The target was a cupin from Acetobacteraceae, with the sequence: MTSKTTATHHTVIDRAELRVTEWRLEPAAATGHHRHDFDYLVVPLTTGVLRAVAANGTTETPLTPGKPYFRKAGVEHDVINAGAAPLAFLEIELKDRPG

The starting binder was a nanobody, numbered here sequentially along its chain: EVQLVESGGGLVQAGGFLRLSCELRGSPLSDIFNAWFRQAPGKEREFVAGMDWDGYPSEFVKGRFTISRDNAKSTVYLQMSSLKPEDTAIYFCARIFLLRDGGRRRAAVYWGRGTQVTVSS

All structures and binding outcomes described below were predicted computationally, and none was measured in an experiment.

The first round made the substitution A107L in the binder's CDR3, and the predicted verdict was an impaired binder. Neither the starting design nor this bulkier variant could be placed reliably on the target, so no contact explained the difference. The starting design remained the running best.

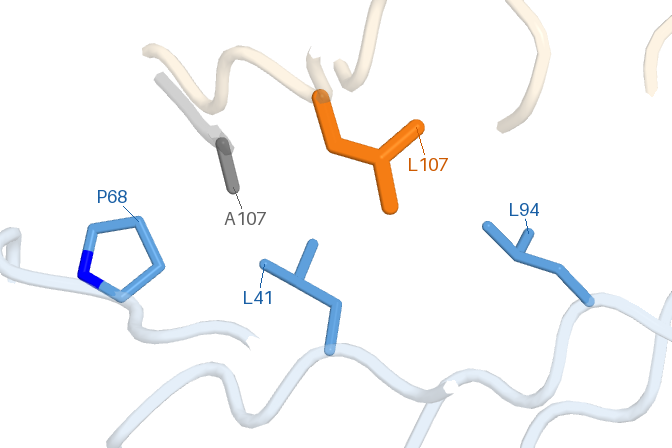
A107L near target residues L41, P68 and L94, with the old side chain in gray, the new one in orange and the target's residues in blue. The close-ups each come from a single predicted structure, whose polar contacts are dashed; the text follows the consensus of the predictions, so the two can differ.

With F33L in CDR1 and W53R and P57Y in CDR2 installed, the second round's variant was predicted to be an equivalent binder. Removing aromatic rings at two positions and adding one at a third left the binding mode as uncertain as before, and none of the substitutions was kept.

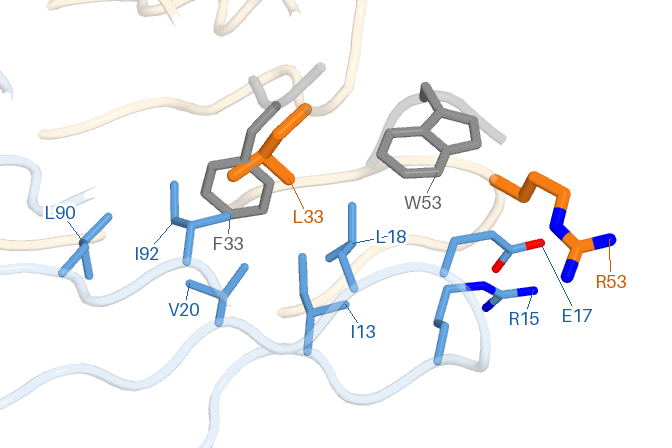
F33L and W53R, with target residues I13, R15, E17, L18, V20, L90 and I92.

In the third round, W53R in CDR2, together with R105D and A108Y in CDR3, greatly strengthened predicted binding. The nanobody now adopted a defined pose, in which its D105 lay against target F70 and formed a salt bridge with target R97. Binder Y108 only grazed target P68, and binder R53 had no consistent partner. Replacing a positive charge with a negative one beside a target arginine offered a plausible explanation, although the substitutions were not tested separately. All three were carried forward.

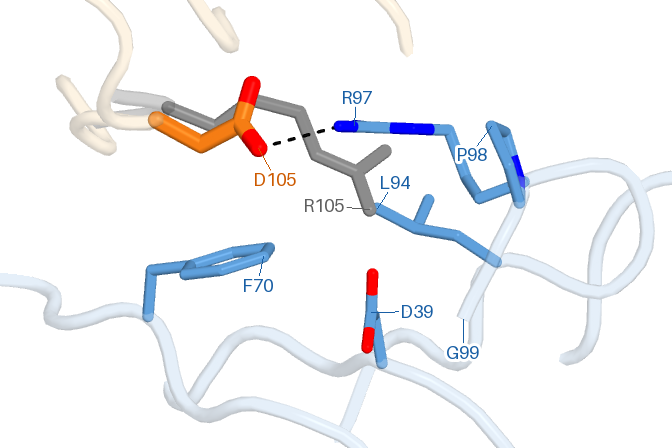
R105D, with target residues D39, F70, L94, R97, P98 and G99.

Where I32L, Y108Q and V109P were made in the fourth round, predicted affinity fell steeply. In the running best, I32 of CDR1 had rested on target L41, while in CDR3 Y108 had brushed target P68 and V109 had fitted against target V43, G66 and P68. The variant had no reliable pose. Proline restricts the backbone and may have distorted CDR3, but its effect could not be separated from the others, and the set was discarded.

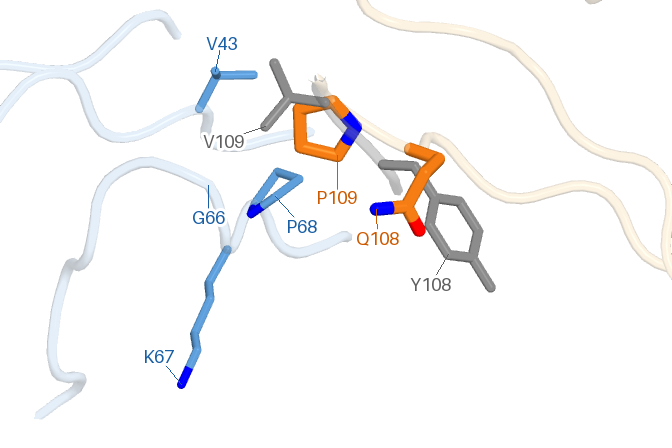
V109P and Y108Q laid onto the earlier design's pose, with target residues V43, G66, K67 and P68.

The model suggested that I32L alone, in the fifth round, enhanced recognition of the target. Whereas isoleucine had met only target L41, leucine also reached target L18 and L94. The two side chains are equal in size, but leucine branches farther from the backbone, which probably suited this hydrophobic patch on the target's strands. The result also pointed to the CDR3 substitutions as the source of the previous loss. I32L joined the running best.

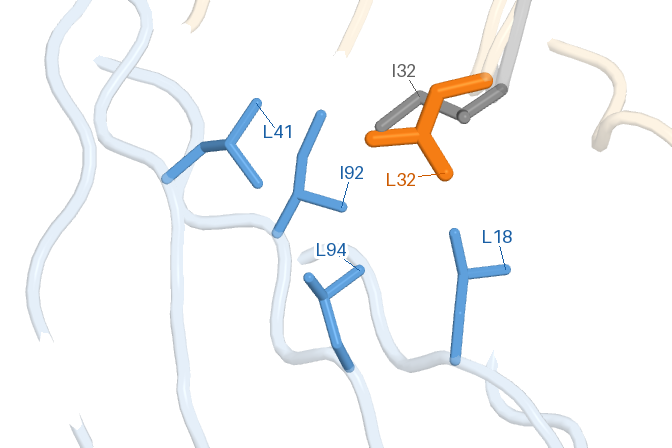
I32L, with target residues L18, L41, I92 and L94.

For A107Q in the sixth round, the predicted verdict was a severely impaired binder. The CDR3 alanine had been tucked against target L41, P68 and Y69, and with glutamine the complex could no longer be modelled with confidence. A site that accommodated a methyl group apparently had little room for a long, polar side chain. Alanine was retained.

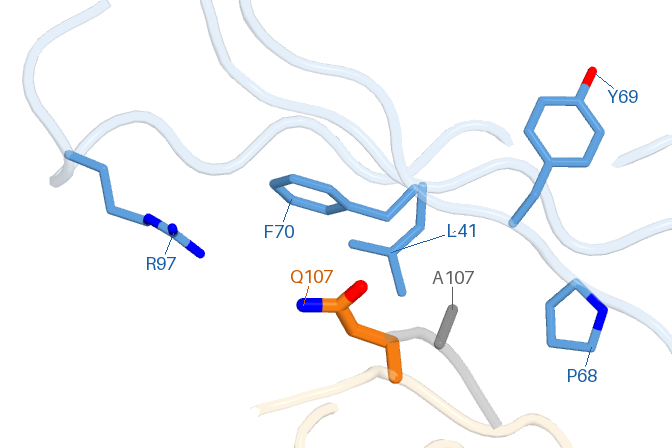
A107Q laid onto the earlier design's pose, with target residues L41, P68, Y69, F70 and R97.

With E59Y installed in CDR2, the seventh round was predicted to yield an equivalent binder. The glutamate had only skimmed target V12, and the tyrosine found no lasting contact. Elsewhere, binder S58 gained a hydrogen bond to the backbone of target V12, while binder F33 lost its packing on target I13. Position 59 thus appeared peripheral, and the substitution was not adopted.

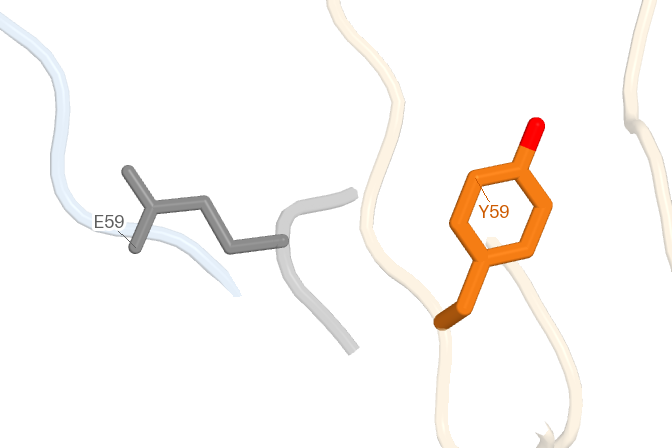
E59Y, with the old binder laid onto the new pose and no target residue close enough to be drawn.

In the eighth round, P57K in CDR2, with D105R and Y108F in CDR3, greatly weakened predicted binding. Binder P57 and Y108 had lightly touched target I13 and P68, respectively, and their replacements made no persistent contact. Binder residue 105 left target F70 and R97 to pair with target D39 and rest on L94. Binder R53 gained a salt bridge with target E17, and S58 a hydrogen bond to the backbone of target V12, but binder L32 lost target L41 and L94, and F33 lost target I92. The new polar contacts seemingly did not repay the lost packing, and the running best stood.

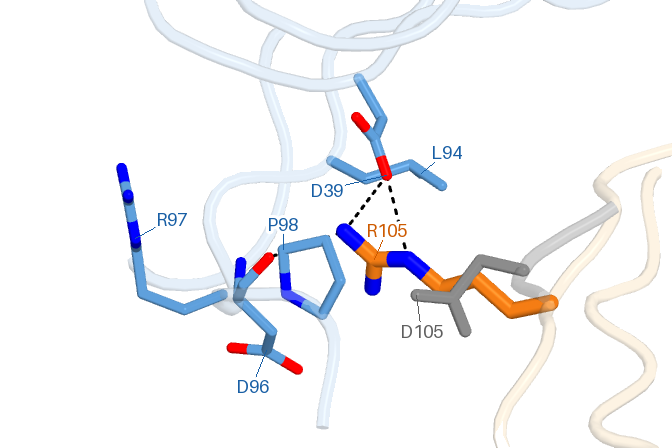
D105R, with the old binder laid onto the new pose and target residues D39, L94, D96, R97 and P98.

Where F33A, D54L and Y56D were introduced in the ninth round, computed affinity dropped sharply. F33 of CDR1 had covered target I13, V20, L90 and I92, while in CDR2 Y56 had lain on target I13 and R15, and D54 had sat near the like-charged target E17. No dependable pose remained. Any relief of charge repulsion was presumably outweighed by the removal of both aromatic side chains, although no single cause was isolated. The variant was set aside.

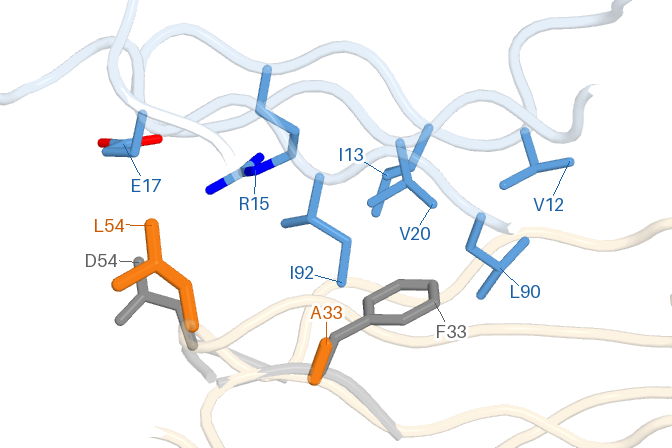
F33A and D54L laid onto the earlier design's pose, with target residues V12, I13, R15, E17, V20, L90 and I92.

In the tenth round, the model suggested that L32F strongly hindered recognition. The phenylalanine kept target L41 and L94 but exchanged L18 for I92. Among several shifts elsewhere, binder I96 lost target I92 and binder L98 lost target L41, while binder F47 and R100 gained polar contacts with target E22 and D39, respectively. The larger ring may have crowded CDR3 off the surface that it shared with CDR1. Leucine was kept.

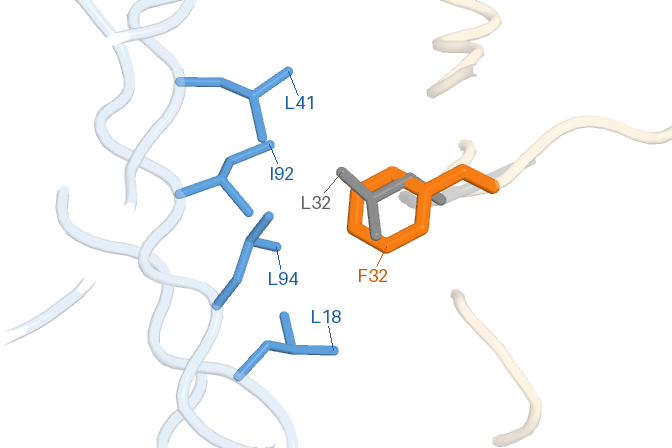
L32F, with target residues L18, L41, I92 and L94.

The eleventh round combined L32Q, S58T and L98Y, and the predicted verdict was a greatly impaired binder. Binder L32 had occupied the target's leucine patch, S58 had grazed target V12 and I13, and L98 of CDR3 had pressed against target L41 and F70. The variant could not be positioned with confidence. Either a polar amide among leucines or a bulky ring at position 98 could have been responsible, and nothing was carried forward.

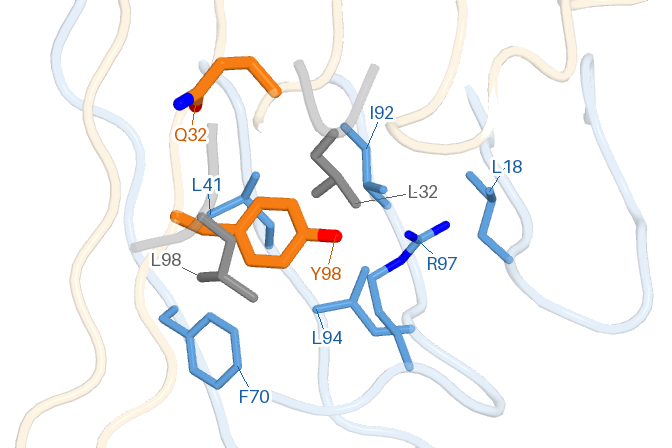
L98Y and L32Q, with target residues L18, L41, F70, I92, L94 and R97.

With D52N installed in the twelfth round, the nanobody was predicted to be a far inferior binder. This CDR2 aspartate had formed a salt bridge with target R15 while lying against target I13 and L18, and asparagine left the pose unresolved. Because asparagine preserves the approximate shape of aspartate but lacks its charge, the pairing with R15 was probably an important anchor. D52 was retained.

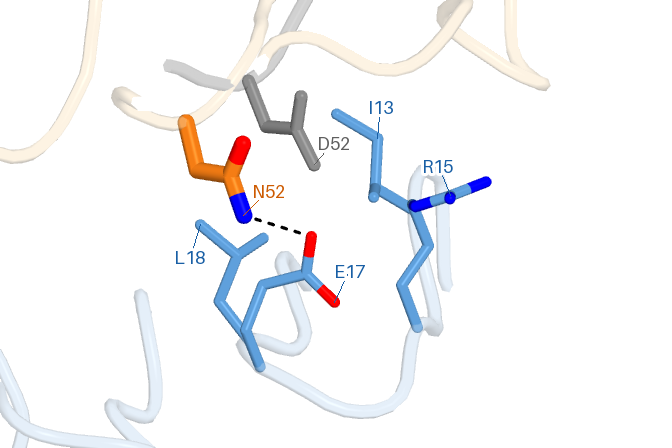
D52N, with target residues I13, R15, E17 and L18.

In the thirteenth round, A107V weakened predicted binding. Valine met target L41, P68 and Y69 just as alanine had, but binder L98 lost target L41, binder Y56 lost target I13, and binder D105 approached the like-charged target D39. A backbone hydrogen bond appeared between binder F47 and target E22. Since leucine and glutamine had also fared worse than alanine, added bulk was the likely difficulty, and A107 stayed.

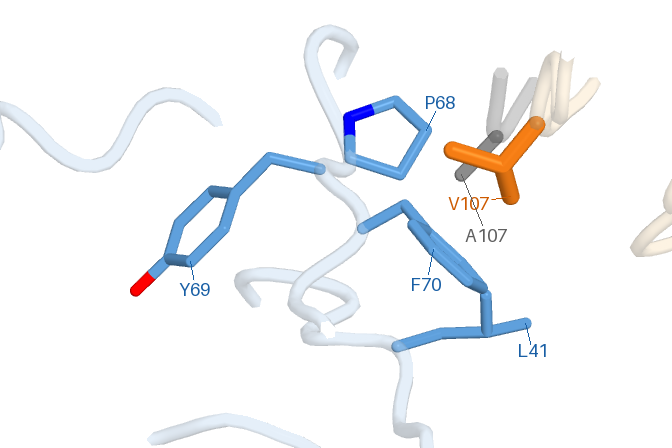
A107V, with target residues L41, P68, Y69 and F70.

Where V109A was made in the fourteenth round, predicted affinity declined steeply. The CDR3 valine had spanned target V43, G66 and P68, whereas alanine reached only P68. The binder's framework residue W111 settled against target G66 and lost its hydrogen bond to the backbone of target P65, and binder D105 again neared target D39. Valine seemed both to fill this site and to keep its neighbours in place, and it was retained.

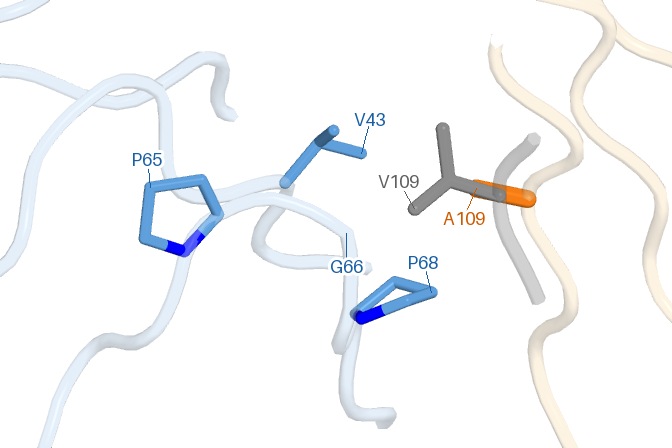
V109A, with target residues V43, P65, G66 and P68.

The model suggested that L32F, D52A and S58G, combined in the fifteenth round, severely hindered recognition. No trustworthy pose remained in which to trace the former contacts of binder L32 with the leucine patch, D52 with target R15, or S58 with target V12 and I13. The result agreed with the earlier single substitutions, in which enlarging residue 32 and neutralising residue 52 had each been costly. The running best was unchanged.

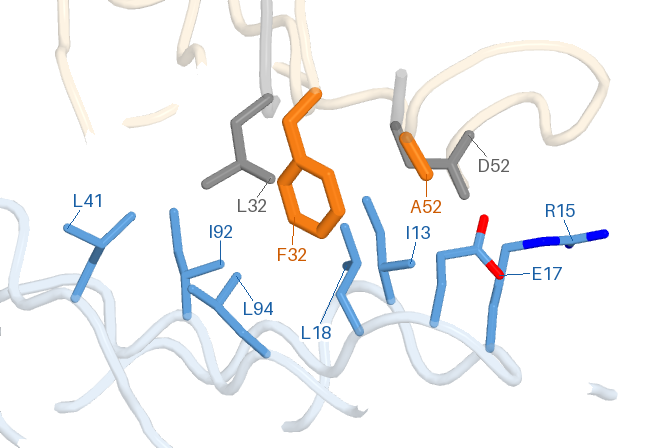
L32F and D52A, with target residues I13, R15, E17, L18, L41, I92 and L94.

For S30G, L32I and S58A in the sixteenth round, the predicted verdict was an equivalent binder. Residue 30 of CDR1 had no stable contact in either form. Binder I32 again reached only target L41, while binder A58 packed against target V12 and I13, which serine had merely brushed. This gain may have offset the return to isoleucine, although the balance was not tested directly. The variant was not adopted.

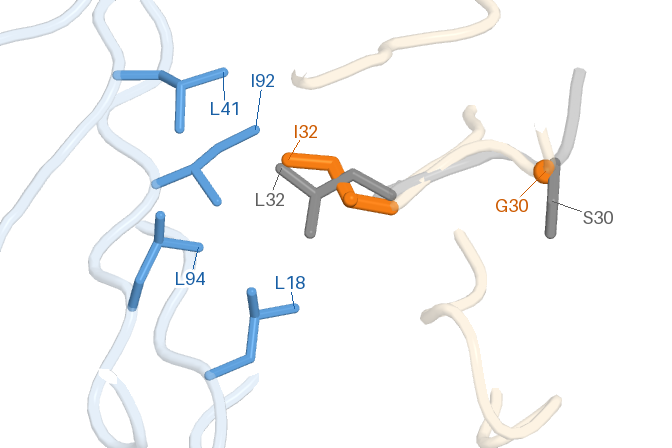
L32I and S30G, with target residues L18, L41, I92 and L94.

With F33V installed in the seventeenth round, the nanobody was expected to bind about as well as the running best. Valine kept target I92 but gave up I13, V20 and L90. Binder Y56 also lost target I13 and binder D52 neared target E17, while binder F47 gained a backbone hydrogen bond to target E22. These contacts did not readily explain why so much lost packing was tolerated. F33 remained in the running best.

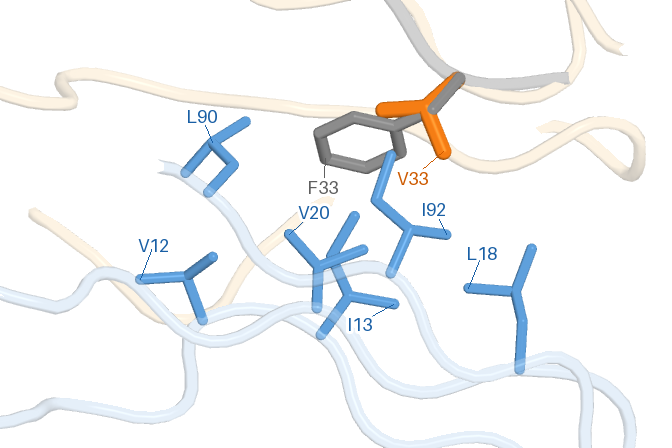
F33V, with target residues V12, I13, L18, V20, L90 and I92.

In the eighteenth round, D54S, S58Y and D105G greatly weakened predicted binding. Binder D54 had lain near target E17, S58 had skimmed target V12 and I13, and D105 had engaged target F70 and R97. The variant lacked a well-defined pose. Loss of the salt bridge and crowding by the tyrosine were both plausible causes, but they could not be distinguished, and the set was rejected.

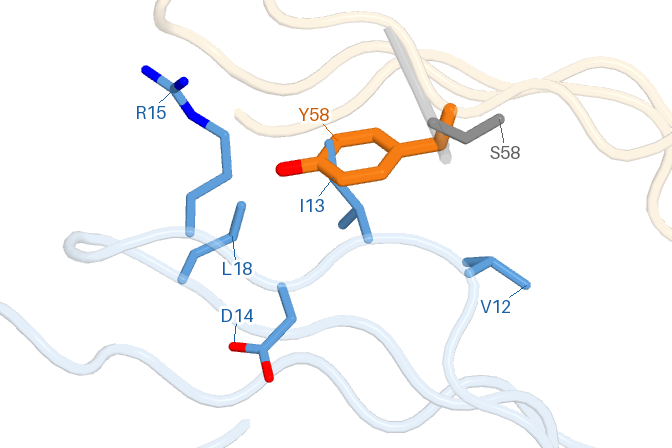
S58Y laid onto the earlier design's pose, with target residues V12, I13, D14, R15 and L18.

The best design overall was therefore that of the fifth round, carrying I32L, W53R, R105D and A108Y. It had a confidently modelled interface and was predicted to bind far better than the starting nanobody.

Its sequence was: EVQLVESGGGLVQAGGFLRLSCELRGSPLSDLFNAWFRQAPGKEREFVAGMDRDGYPSEFVKGRFTISRDNAKSTVYLQMSSLKPEDTAIYFCARIFLLRDGGRDRAYVYWGRGTQVTVSS

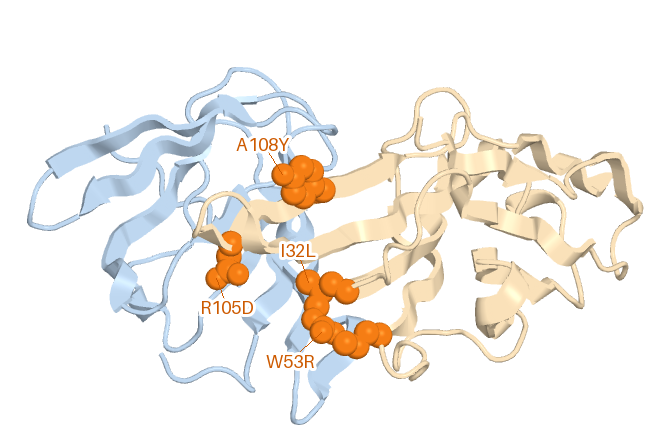
The whole final complex, with the target in pale blue, the binder in pale orange and the side chains that differ from the start as orange spheres.

Taken together, the predictions favoured a binder that covered the target's hydrophobic strands with closely fitted side chains. Leucine was preferred at binder position 32, against target L18, L41 and L94, as were alanine at 107, against target L41, P68 and Y69, and valine at 109, against target V43, G66 and P68. Binder Y56, I96 and L98 and framework residues F37, F47 and W111 extended this surface, although none was varied alone. Binder position 33 accepted valine as well as phenylalanine, and position 59 tolerated tyrosine.

Around this core, the predictions favoured acidic side chains facing the target's arginines. The evidence was clearest for binder D52 with target R15. Support for binder D105 with target R97 came only from combined substitutions, and the pairing of binder E44 with target R24 went untested. The changes to avoid were an aromatic ring at binder position 32, added bulk at 107, a smaller side chain at 109, and loss of the negative charge at 52 and probably at 105.